The binding site on interleukin-3 from Microchiroptera poses a problem of mixed chemistry. Methionine, isoleucine and proline side chains form a nonpolar patch on a mostly helical surface, with glutamate, lysine, arginine and glutamine close beside them. A binder that covers such a surface displaces water from greasy and charged groups alike. Here a 63-residue minibinder is varied against this site, and each variant is compared with the parent sequence, meaning the best design up to that point. All structures and binding effects come from computation, not measurement.

Target sequence: MSSLPVLHVLLLLLALHAPRAQGQPLRTQSTENYDNIIEEIMGILNESTVPPEQHTMDPNEIPVLMEGNLWLNLDAFLNATNNFKEKGMKIKANLEKFKQLLPTPTSEEKTIDINGWHDFQKKLTMYLARLKQSGWF

Starting binder sequence: SELVAEALRYLRGSRSNEVIRQMNDYELIKALEKIERGEVPEGLDDSTVRILRDYYYAIKAMQ

A model of the two together, with the target as the first chain:
Amino acid sequence: MSSLPVLHVLLLLLALHAPRAQGQPLRTQSTENYDNIIEEIMGILNESTVPPEQHTMDPNEIPVLMEGNLWLNLDAFLNATNNFKEKGMKIKANLEKFKQLLPTPTSEEKTIDINGWHDFQKKLTMYLARLKQSGWF
Amino acid sequence: SELVAEALRYLRGSRSNEVIRQMNDYELIKALEKIERGEVPEGLDDSTVRILRDYYYAIKAMQ
């Protein structure tokens, strides 16, 4: 299995020589393990200290969450983390790492609203599953 | 399955995808069942398949 270091060097060289869009250093952060970042966020979301309540999403929010702009929805989750104290700050630190990965929006679009911890937990769980299917990493 | 039924309920909230809005429940269930089995639904464009997969896996992640 001696080819693994060569693969890592080739991947780093490709990232260093990729054409750079002005103001978008996307590929320079290729050392992040985004799957591990998602696992860490899920671990924080699933820390059980209070019995979960059944939470019903507004049906008008579903298409915004599941079909809306990934960068804009990420920004909405990042802003919402400020409402959840220590858990929010831990999640924010992990979520911010995706912002450089996703393309910035070219238009204004509706974003999700987040109404409390259980709403945040449910919507972010769905968003992270969508992000895993996206192919950006 | 229960995941497919739940995904269907969420998809009916979708207002941005015309193809999905025009599919009847039977067609959606058959497509979602293929996704559940790891198959690709036939006769749908890639963007529609992506949306169906995203809904299915989001529901699964909430189990």
């Amino acid at each position: 299995m001696s080819s693994l270091p060569v693969l890592h060097v080739l991947l780093l060289l490709l990232a260093l020589h990729a054409p750079r869009a002005q103001g978008q250093p996307l590929r320079t952060q290729s050392t992040e393990n985004y799957d591990n970042i998602i696992e860490e966020i899920m671990g924080i979301l699933n820390e059980s200290t209070v019995p979960p309540e059944q939470h019903t999403m507004d049906p008008n929010e579903i298409p915004v969450l599941m079909e809306g702009n990934l960068w804009l929805n990420l920004d909405a989750f990042l802003n919402a983390t400020n409402n959840f104290k220590e858990k929010g700050m831990k999640i924010k630190a992990n979520l911010e790492k995706f912002k450089q990965l996703l393309p910035t929006p070219t238009s204004e679009e509706k974003t999700i609203d987040i109404n409390g911890w259980h709403d945040f937990q449910k919507k972010l769980t769905m968003y992270l599953a969508r992000l895993k299917q996206s192919g950006w990493f | 399955s229960e995941l497919v039924a739940e995904a269907l309920r969420y998809l009916r909230g979708s207002r941005s995808n015309e193809v999905i809005r025009q599919m009847n429940d039977y067609e959606l269930i058959k497509a979602l069942e293929k996704i559940e089995r790891g198959e690709v639904p036939e006769g749908l464009d890639d963007s529609t398949v992506r949306i169906l997969r995203d809904y299915y896996y989001a529901i699964k992640a909430m189990q």

In the starting model, the binder engages the target through its fourth helix, the end of its first helix and the loop that follows the first helix. All mutations are made in the binder.

The first variant changes aspartate 54 to methionine in helix 4, where Asp54 rests against target Arg130. This variant's predicted affinity sinks far below that of the parent sequence. Met54 lies against target Gln133 instead of Arg130, which suggests that a neutral side chain is a poorer partner for the positively charged arginine than a short acidic one.

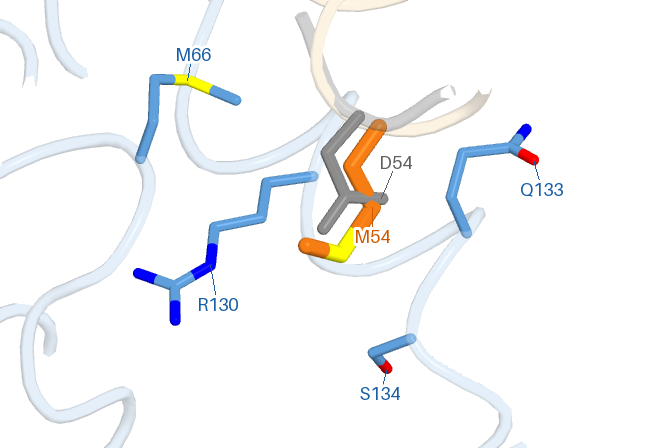
Aspartate 54 to methionine, with the old side chain in gray, the new one in orange, and target Met66, Arg130, Gln133 and Ser134 in blue. Throughout, dashed lines are the polar contacts of just the one model drawn; the discussion ignores those that don't recur across predictions.

The next variant combines glycine 13 to aspartate with arginine 15 to methionine. Gly13, in helix 1, grazes target Pro59 and Pro63, while loop residue Arg15 hydrogen-bonds to target Asn60. Under these mutations, the computed affinity moves sharply downward. No reliable bound structure emerges. A charge beside the prolines and the loss of a hydrogen-bond donor are both plausible costs, but they cannot be separated.

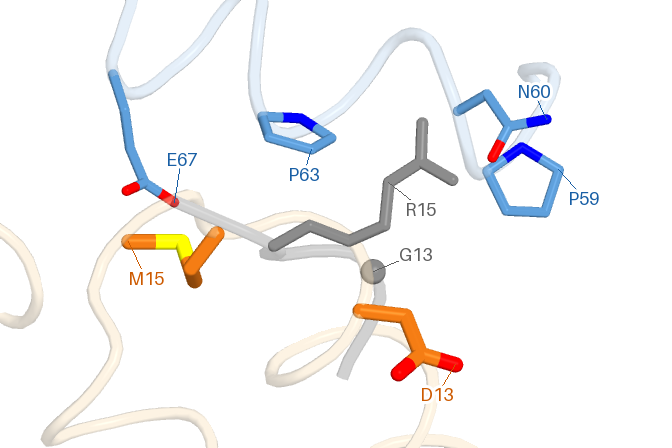
Glycine 13 to aspartate and arginine 15 to methionine, overlaid on the parent pose beside target Pro59, Asn60, Pro63 and Glu67.

Serine 47 to tyrosine alters a helix 4 residue that has no consistent contact with the target. Modelled target engagement is comparable to that of the parent sequence, which is retained. Tyr47 only brushes target Glu67, so the ring probably sits too far out to contribute much.

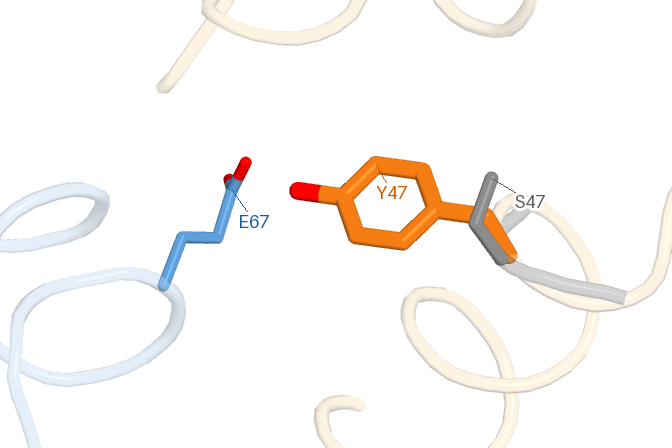
Serine 47 to tyrosine, shown with target Glu67.

Alanine 58 to valine enlarges a helix 4 side chain that nestles against target Met66 and Met126. Predicted affinity for this variant goes down steeply. Val58 keeps both methionines and also reaches target Ala129 and Arg130, but binder Tyr10 loses its hydrogen bond to target Lys122 and its contact with Met126. The branched side chain probably wedges into a tight space, gaining local contacts while disturbing the wider fit.

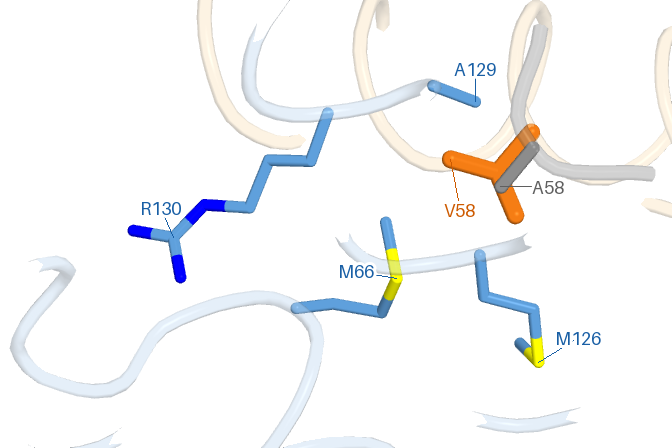
Alanine 58 to valine among target Met66, Met126, Ala129 and Arg130.

Aspartate 54 to tyrosine and alanine 61 to tyrosine are introduced together on helix 4. Asp54 adjoins target Arg130, and Ala61 makes glancing contact with target Thr125 and Ala129. The variant's affinity is expected to fall far below that of the parent sequence. Its placement on the target is uncertain, so lost charge and crowding by the rings remain only possible explanations.

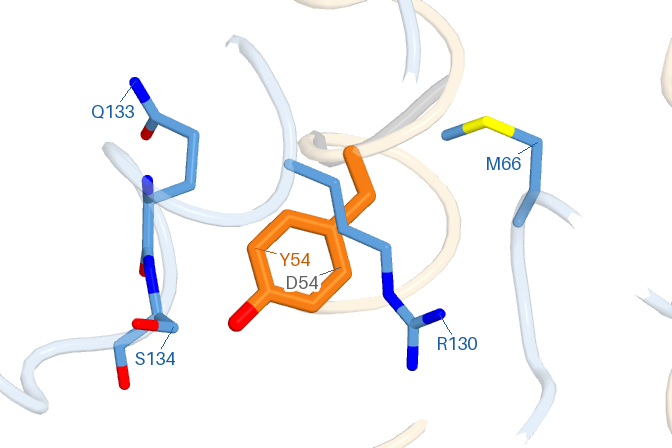
Aspartate 54 to tyrosine, superimposed on the parent pose near target Met66, Arg130, Gln133 and Ser134.

Another variant pairs serine 14 to methionine with aspartate 54 to glutamate. Loop residue Ser14 hydrogen-bonds to target Glu67, and Asp54 contacts target Arg130. With this pair, the modelled affinity moves downward. Glu54 forms a salt bridge with Arg130 and touches target Gln133, while Met14 lies against Glu67 without the serine's hydrogen bond. The backbones of binder Arg15 and Ser16 gain hydrogen bonds to Glu67, and binder Arg50 meets target Ser134. However, binder Tyr10 loses its bond to target Lys122, and binder Ile51 leaves Glu67. The rearrangement apparently costs more than the new interactions return, although neither mutation can be singled out.

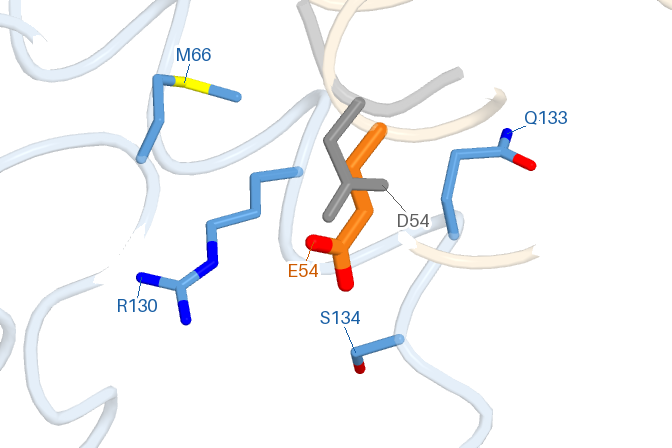
Aspartate 54 to glutamate, with target Met66, Arg130, Gln133 and Ser134.

Asparagine 17 to methionine replaces a loop residue in marginal contact with target Glu67. The predicted effect on target engagement is a large reduction relative to the parent sequence. The variant has no well-defined binding mode, and so light an original contact does not explain the loss. Asn17 may help to shape the loop, as asparagines often do.

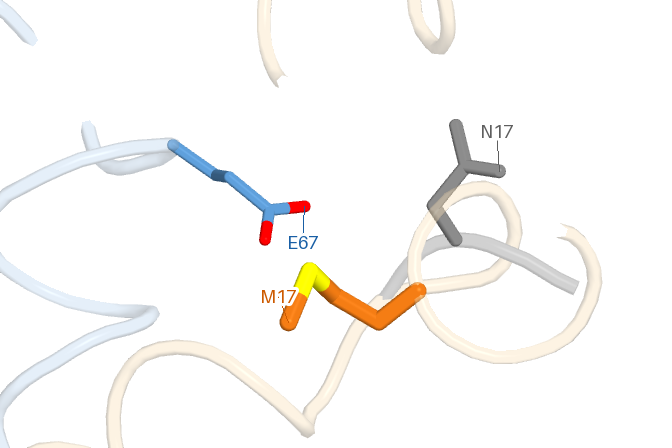
Asparagine 17 to methionine, overlaid on the parent pose next to target Glu67.

Tyrosine 55 to lysine changes a helix 4 residue that lies across target Ile62, Met66 and Glu67 and hydrogen-bonds to the glutamate. Predicted affinity goes down markedly, and the complex cannot be modelled with confidence. Although lysine could in principle pair with Glu67, its flexible chain probably cannot replace a broad ring that holds a polar group in a fixed position.

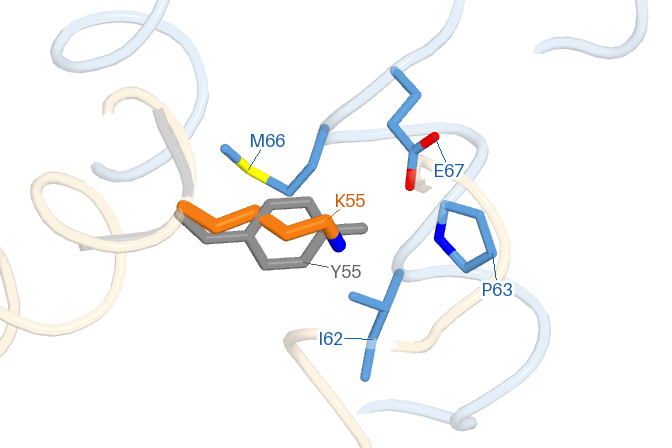
Tyrosine 55 to lysine, placed on the parent pose with target Ile62, Pro63, Met66 and Glu67.

Serine 16 to glycine is combined with isoleucine 51 to glutamate. Both original residues meet target Glu67, Ser16 through a hydrogen bond from the loop and Ile51 through packing from helix 4. The variant's computed affinity drops far below that of the parent sequence. No dependable pose is available. Loss of the hydroxyl, a looser loop or repulsion between Glu51 and the target glutamate could each contribute.

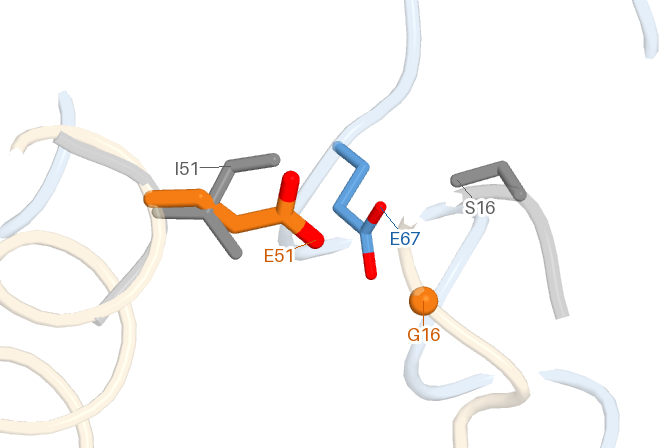
Isoleucine 51 to glutamate and serine 16 to glycine, superimposed on the parent pose around target Glu67.

Aspartate 54 to phenylalanine, made alone, puts an aromatic ring at the position next to target Arg130. Under this mutation, the expected affinity moves strongly downward. The binder finds no convincing placement, but the result agrees with that for methionine: a large nonpolar group seems ill suited to this charged part of the site.

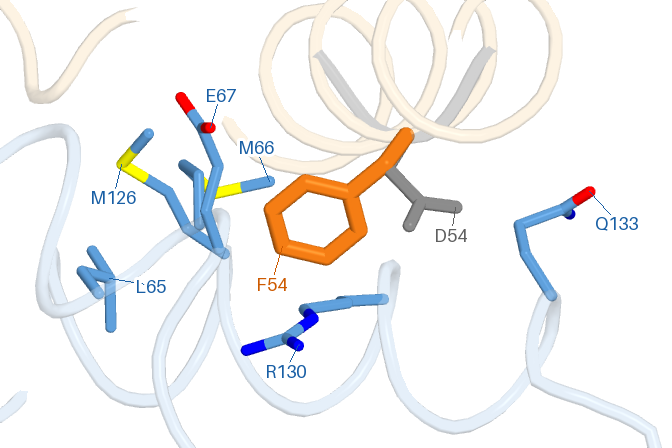
Aspartate 54 to phenylalanine, overlaid on the parent pose with target residues including Met66, Arg130 and Gln133.

Alanine 58 to tyrosine replaces the methyl group that faces target Met66 and Met126. Modelled engagement is greatly reduced relative to the parent sequence. The new contacts cannot be assigned reliably. Taken with the valine variant, the result suggests that the methionines leave little room for anything larger than alanine.

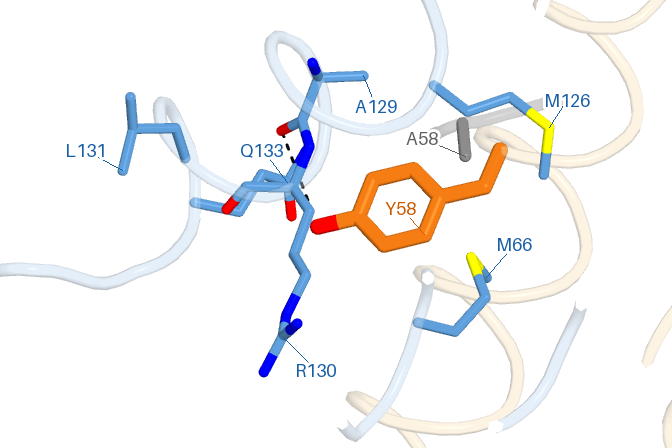
Alanine 58 to tyrosine, with target residues including Met66, Met126, Ala129 and Arg130.

Serine 14 to alanine is next paired with aspartate 54 to phenylalanine, altering a hydrogen-bond donor to target Glu67 and the neighbour of target Arg130. Predicted affinity for the pair goes down sharply, with no trustworthy bound model. Because Phe54 alone already carries a large penalty, this variant says little about Ala14.

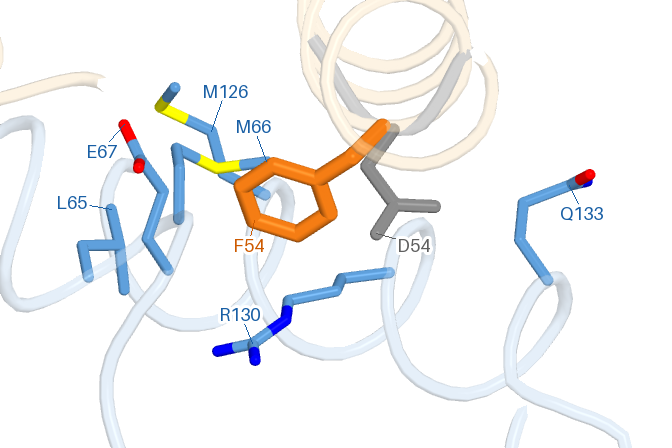
Aspartate 54 to phenylalanine in the double variant, laid on the parent pose near target Met66, Arg130 and Gln133.

Tyrosine 10 to phenylalanine comes with isoleucine 51 to serine. Tyr10, in helix 1, sits against target Ile62 and Met126 and hydrogen-bonds to target Lys122, while Ile51 leans on target Glu67. This variant's predicted affinity falls below that of the parent sequence. Phe10 keeps the nonpolar contacts but lacks the hydroxyl for Lys122. Ser51 scarcely reaches Glu67, and binder Ser16 loses its hydrogen bond to that residue. Either set of losses could account for the decline.

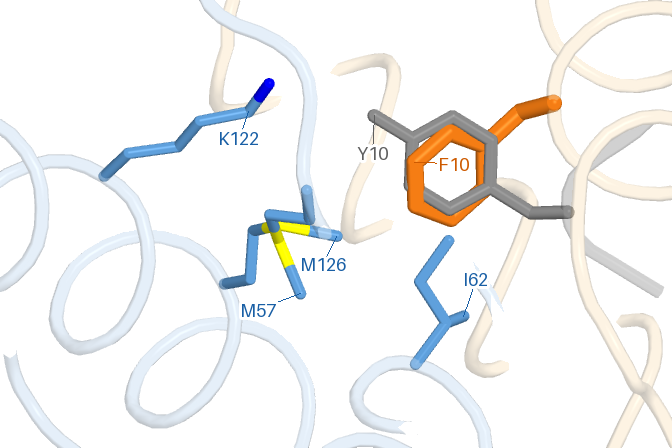
Tyrosine 10 to phenylalanine beside target Met57, Ile62, Lys122 and Met126.

Lysine 34 to alanine is introduced with methionine 62 to leucine. Lys34, in helix 3, has no persistent target contact, whereas Met62, at the end of helix 4, rests on target Lys122 and Met126. Under these mutations, the computed affinity moves upward, and the variant becomes the parent sequence. Leu62 keeps the methionine's partners and adds target Thr125, while Ala34 remains outside the interface. A snugger fit of the branched leucine is a reasonable inference, but alanine could also help by stabilising helix 3, and neither mutation is tested alone.

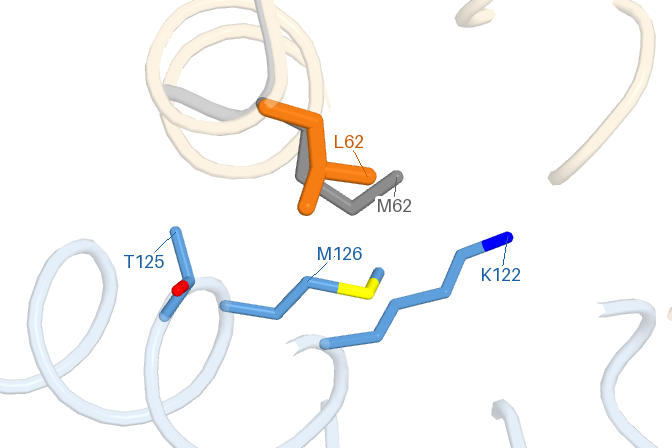
Methionine 62 to leucine against target Lys122, Thr125 and Met126.

Glycine 13 to histidine adds a side chain at the end of helix 1, where the glycine in this parent only skims target Pro59. Predicted target engagement is improved, and the mutation is carried forward with Ala34 and Leu62. His13 settles against target Pro59 and Ile62. In the adjoining binder loop, Arg15 takes over from Ser14 in contacting target Pro63, and Ser16 gains both packing and a backbone hydrogen bond with target Glu67. The flat, largely neutral ring probably covers nonpolar surface that glycine leaves open, a role for which the aspartate tried earlier would be poorly suited.

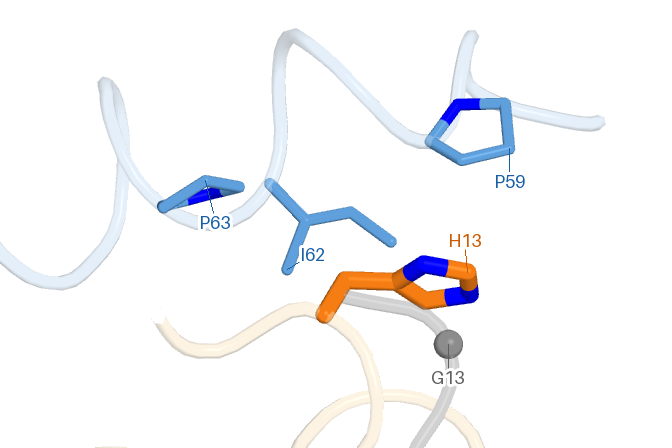
Glycine 13 to histidine, with target Pro59, Ile62 and Pro63.

Tyrosine 55 to lysine is now combined with tyrosine 57 to tryptophan. Tyr55 spans target Ile62, Met66 and Glu67, donating a hydrogen bond to the last, and Tyr57 on the same helix lies against target Gln133. Predicted affinity goes down by a wide margin, and the bound arrangement is unresolved. Lys55 had a similar effect alone in the starting sequence, so it may suffice to explain the loss, leaving the effect of Trp57 unknown.

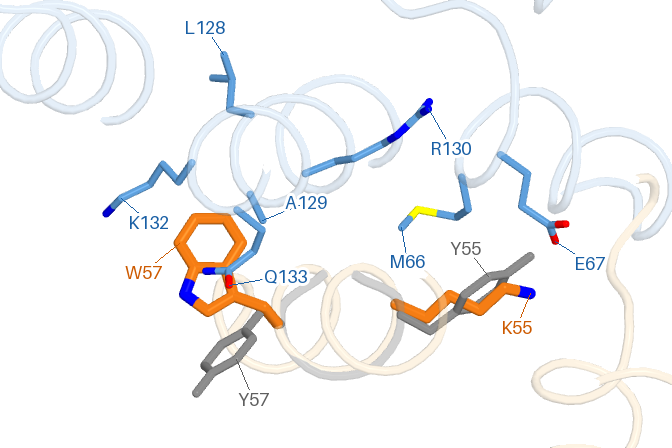
Tyrosine 55 to lysine and tyrosine 57 to tryptophan, overlaid on the parent pose with target residues including Met66, Glu67, Lys132 and Gln133.

Tyrosine 55 to phenylalanine keeps the ring that contacts target Ile62, Met66 and Glu67 and removes the hydroxyl that bonds to Glu67. The variant's modelled affinity sinks far below that of the parent sequence. No secure pose results, but the chemical difference is so small that it points to the hydroxyl. A ring alone may shield the target carboxylate from water without offering it a hydrogen bond in return.

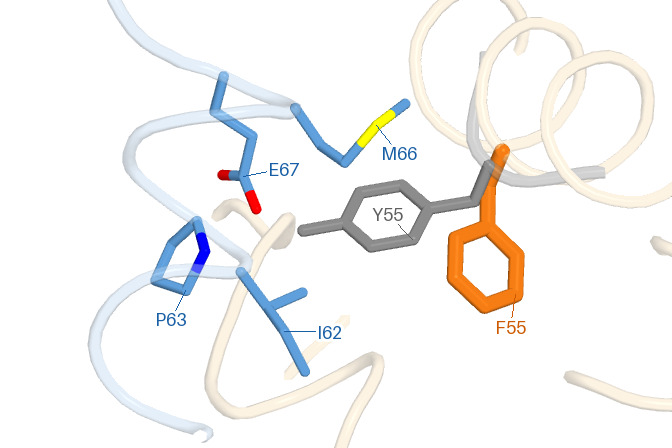
Tyrosine 55 to phenylalanine, superimposed on the parent pose among target Ile62, Pro63, Met66 and Glu67.

Isoleucine 51 to lysine and arginine 53 to tyrosine are made together on helix 4. Ile51 abuts target Glu67, and Arg53 hydrogen-bonds to target Gln133. With these changes, the expected affinity moves downward. Lys51 still touches Glu67 but forms no salt bridge, and Tyr53 only grazes Gln133. Binder Ser16 also stops packing against Glu67, and binder Asp54 loses its contact with target Arg130. The added positive charge near the glutamate apparently fails to offset these losses, though each mutation's share is unclear.

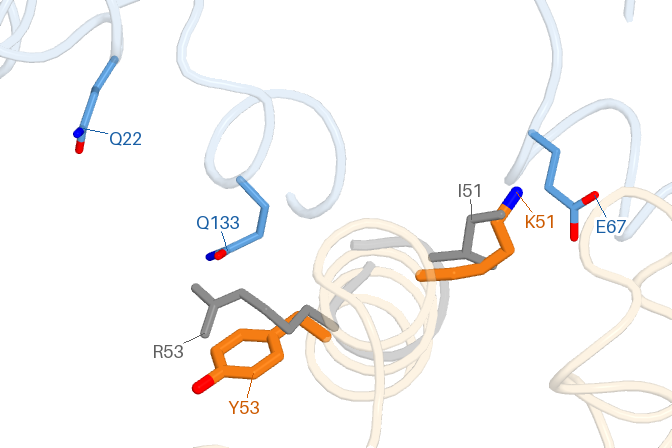
Arginine 53 to tyrosine and isoleucine 51 to lysine, with target Gln22, Glu67 and Gln133.

Tyrosine 57 to phenylalanine is paired with leucine 62 to glutamate. Tyr57 contacts target Gln133, and Leu62 fits against target Lys122, Thr125 and Met126. Predicted affinity for this variant goes down. Phe57 retains the contact with Gln133, while Glu62 stays against Lys122 and Met126, forms a salt bridge with the lysine and loses Thr125. The ion pair may not repay the cost of placing a carboxylate beside methionine, although the missing Tyr57 hydroxyl could also matter.

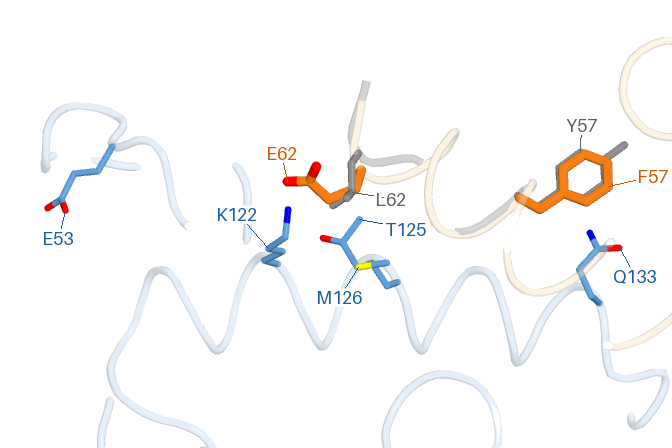
Leucine 62 to glutamate and tyrosine 57 to phenylalanine, with target Glu53, Lys122, Thr125, Met126 and Gln133.

The best design overall carries glycine 13 to histidine, lysine 34 to alanine and methionine 62 to leucine. Its predicted binding is far better than that of the starting design, and its interface is modelled with confidence.

Final binder sequence: SELVAEALRYLRHSRSNEVIRQMNDYELIKALEAIERGEVPEGLDDSTVRILRDYYYAIKALQ

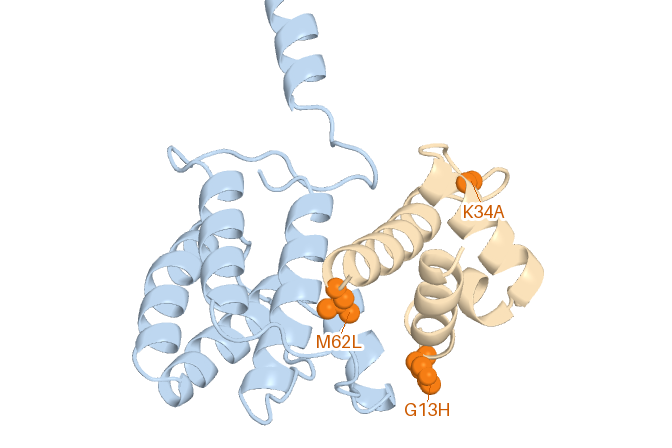
The whole final complex, with the target in pale blue, the binder in pale orange and the side chains that differ from the start as orange spheres.

For this target, the predictions favor a binder that covers the nonpolar patch closely while supplying hydrogen bonds to the charged residues beside it. Binder Tyr55 does both, laying its ring on target Ile62 and Met66 and giving its hydroxyl to target Glu67, and neither phenylalanine nor lysine substitutes for it. Binder Tyr10 plays a similar role with target Ile62, Met126 and Lys122, although its hydroxyl is not tested in isolation. Binder position 58 favors a side chain as small as alanine against target Met66 and Met126. Added bulk is rewarded at binder position 13, where histidine covers target Pro59 and Ile62. Leucine at binder position 62, introduced together with Ala34, appears to suit the surface formed by target Lys122, Thr125 and Met126.

Around this core, the favored design keeps binder Ser14 and Ser16 as hydrogen-bond donors to target Glu67, with Ile51 alongside and Asn17 retained in the loop. It presents the short acidic Asp54 to target Arg130, and Arg53 and Tyr57 to target Gln133. The predictions disfavor large nonpolar residues at binder position 54, enlargement at 58, loss of the hydroxyl at 55 and methionine at 17. They also caution against judging a mutation by the contacts it adds, since extra packing or a new salt bridge can accompany weaker predicted binding when existing interactions are displaced.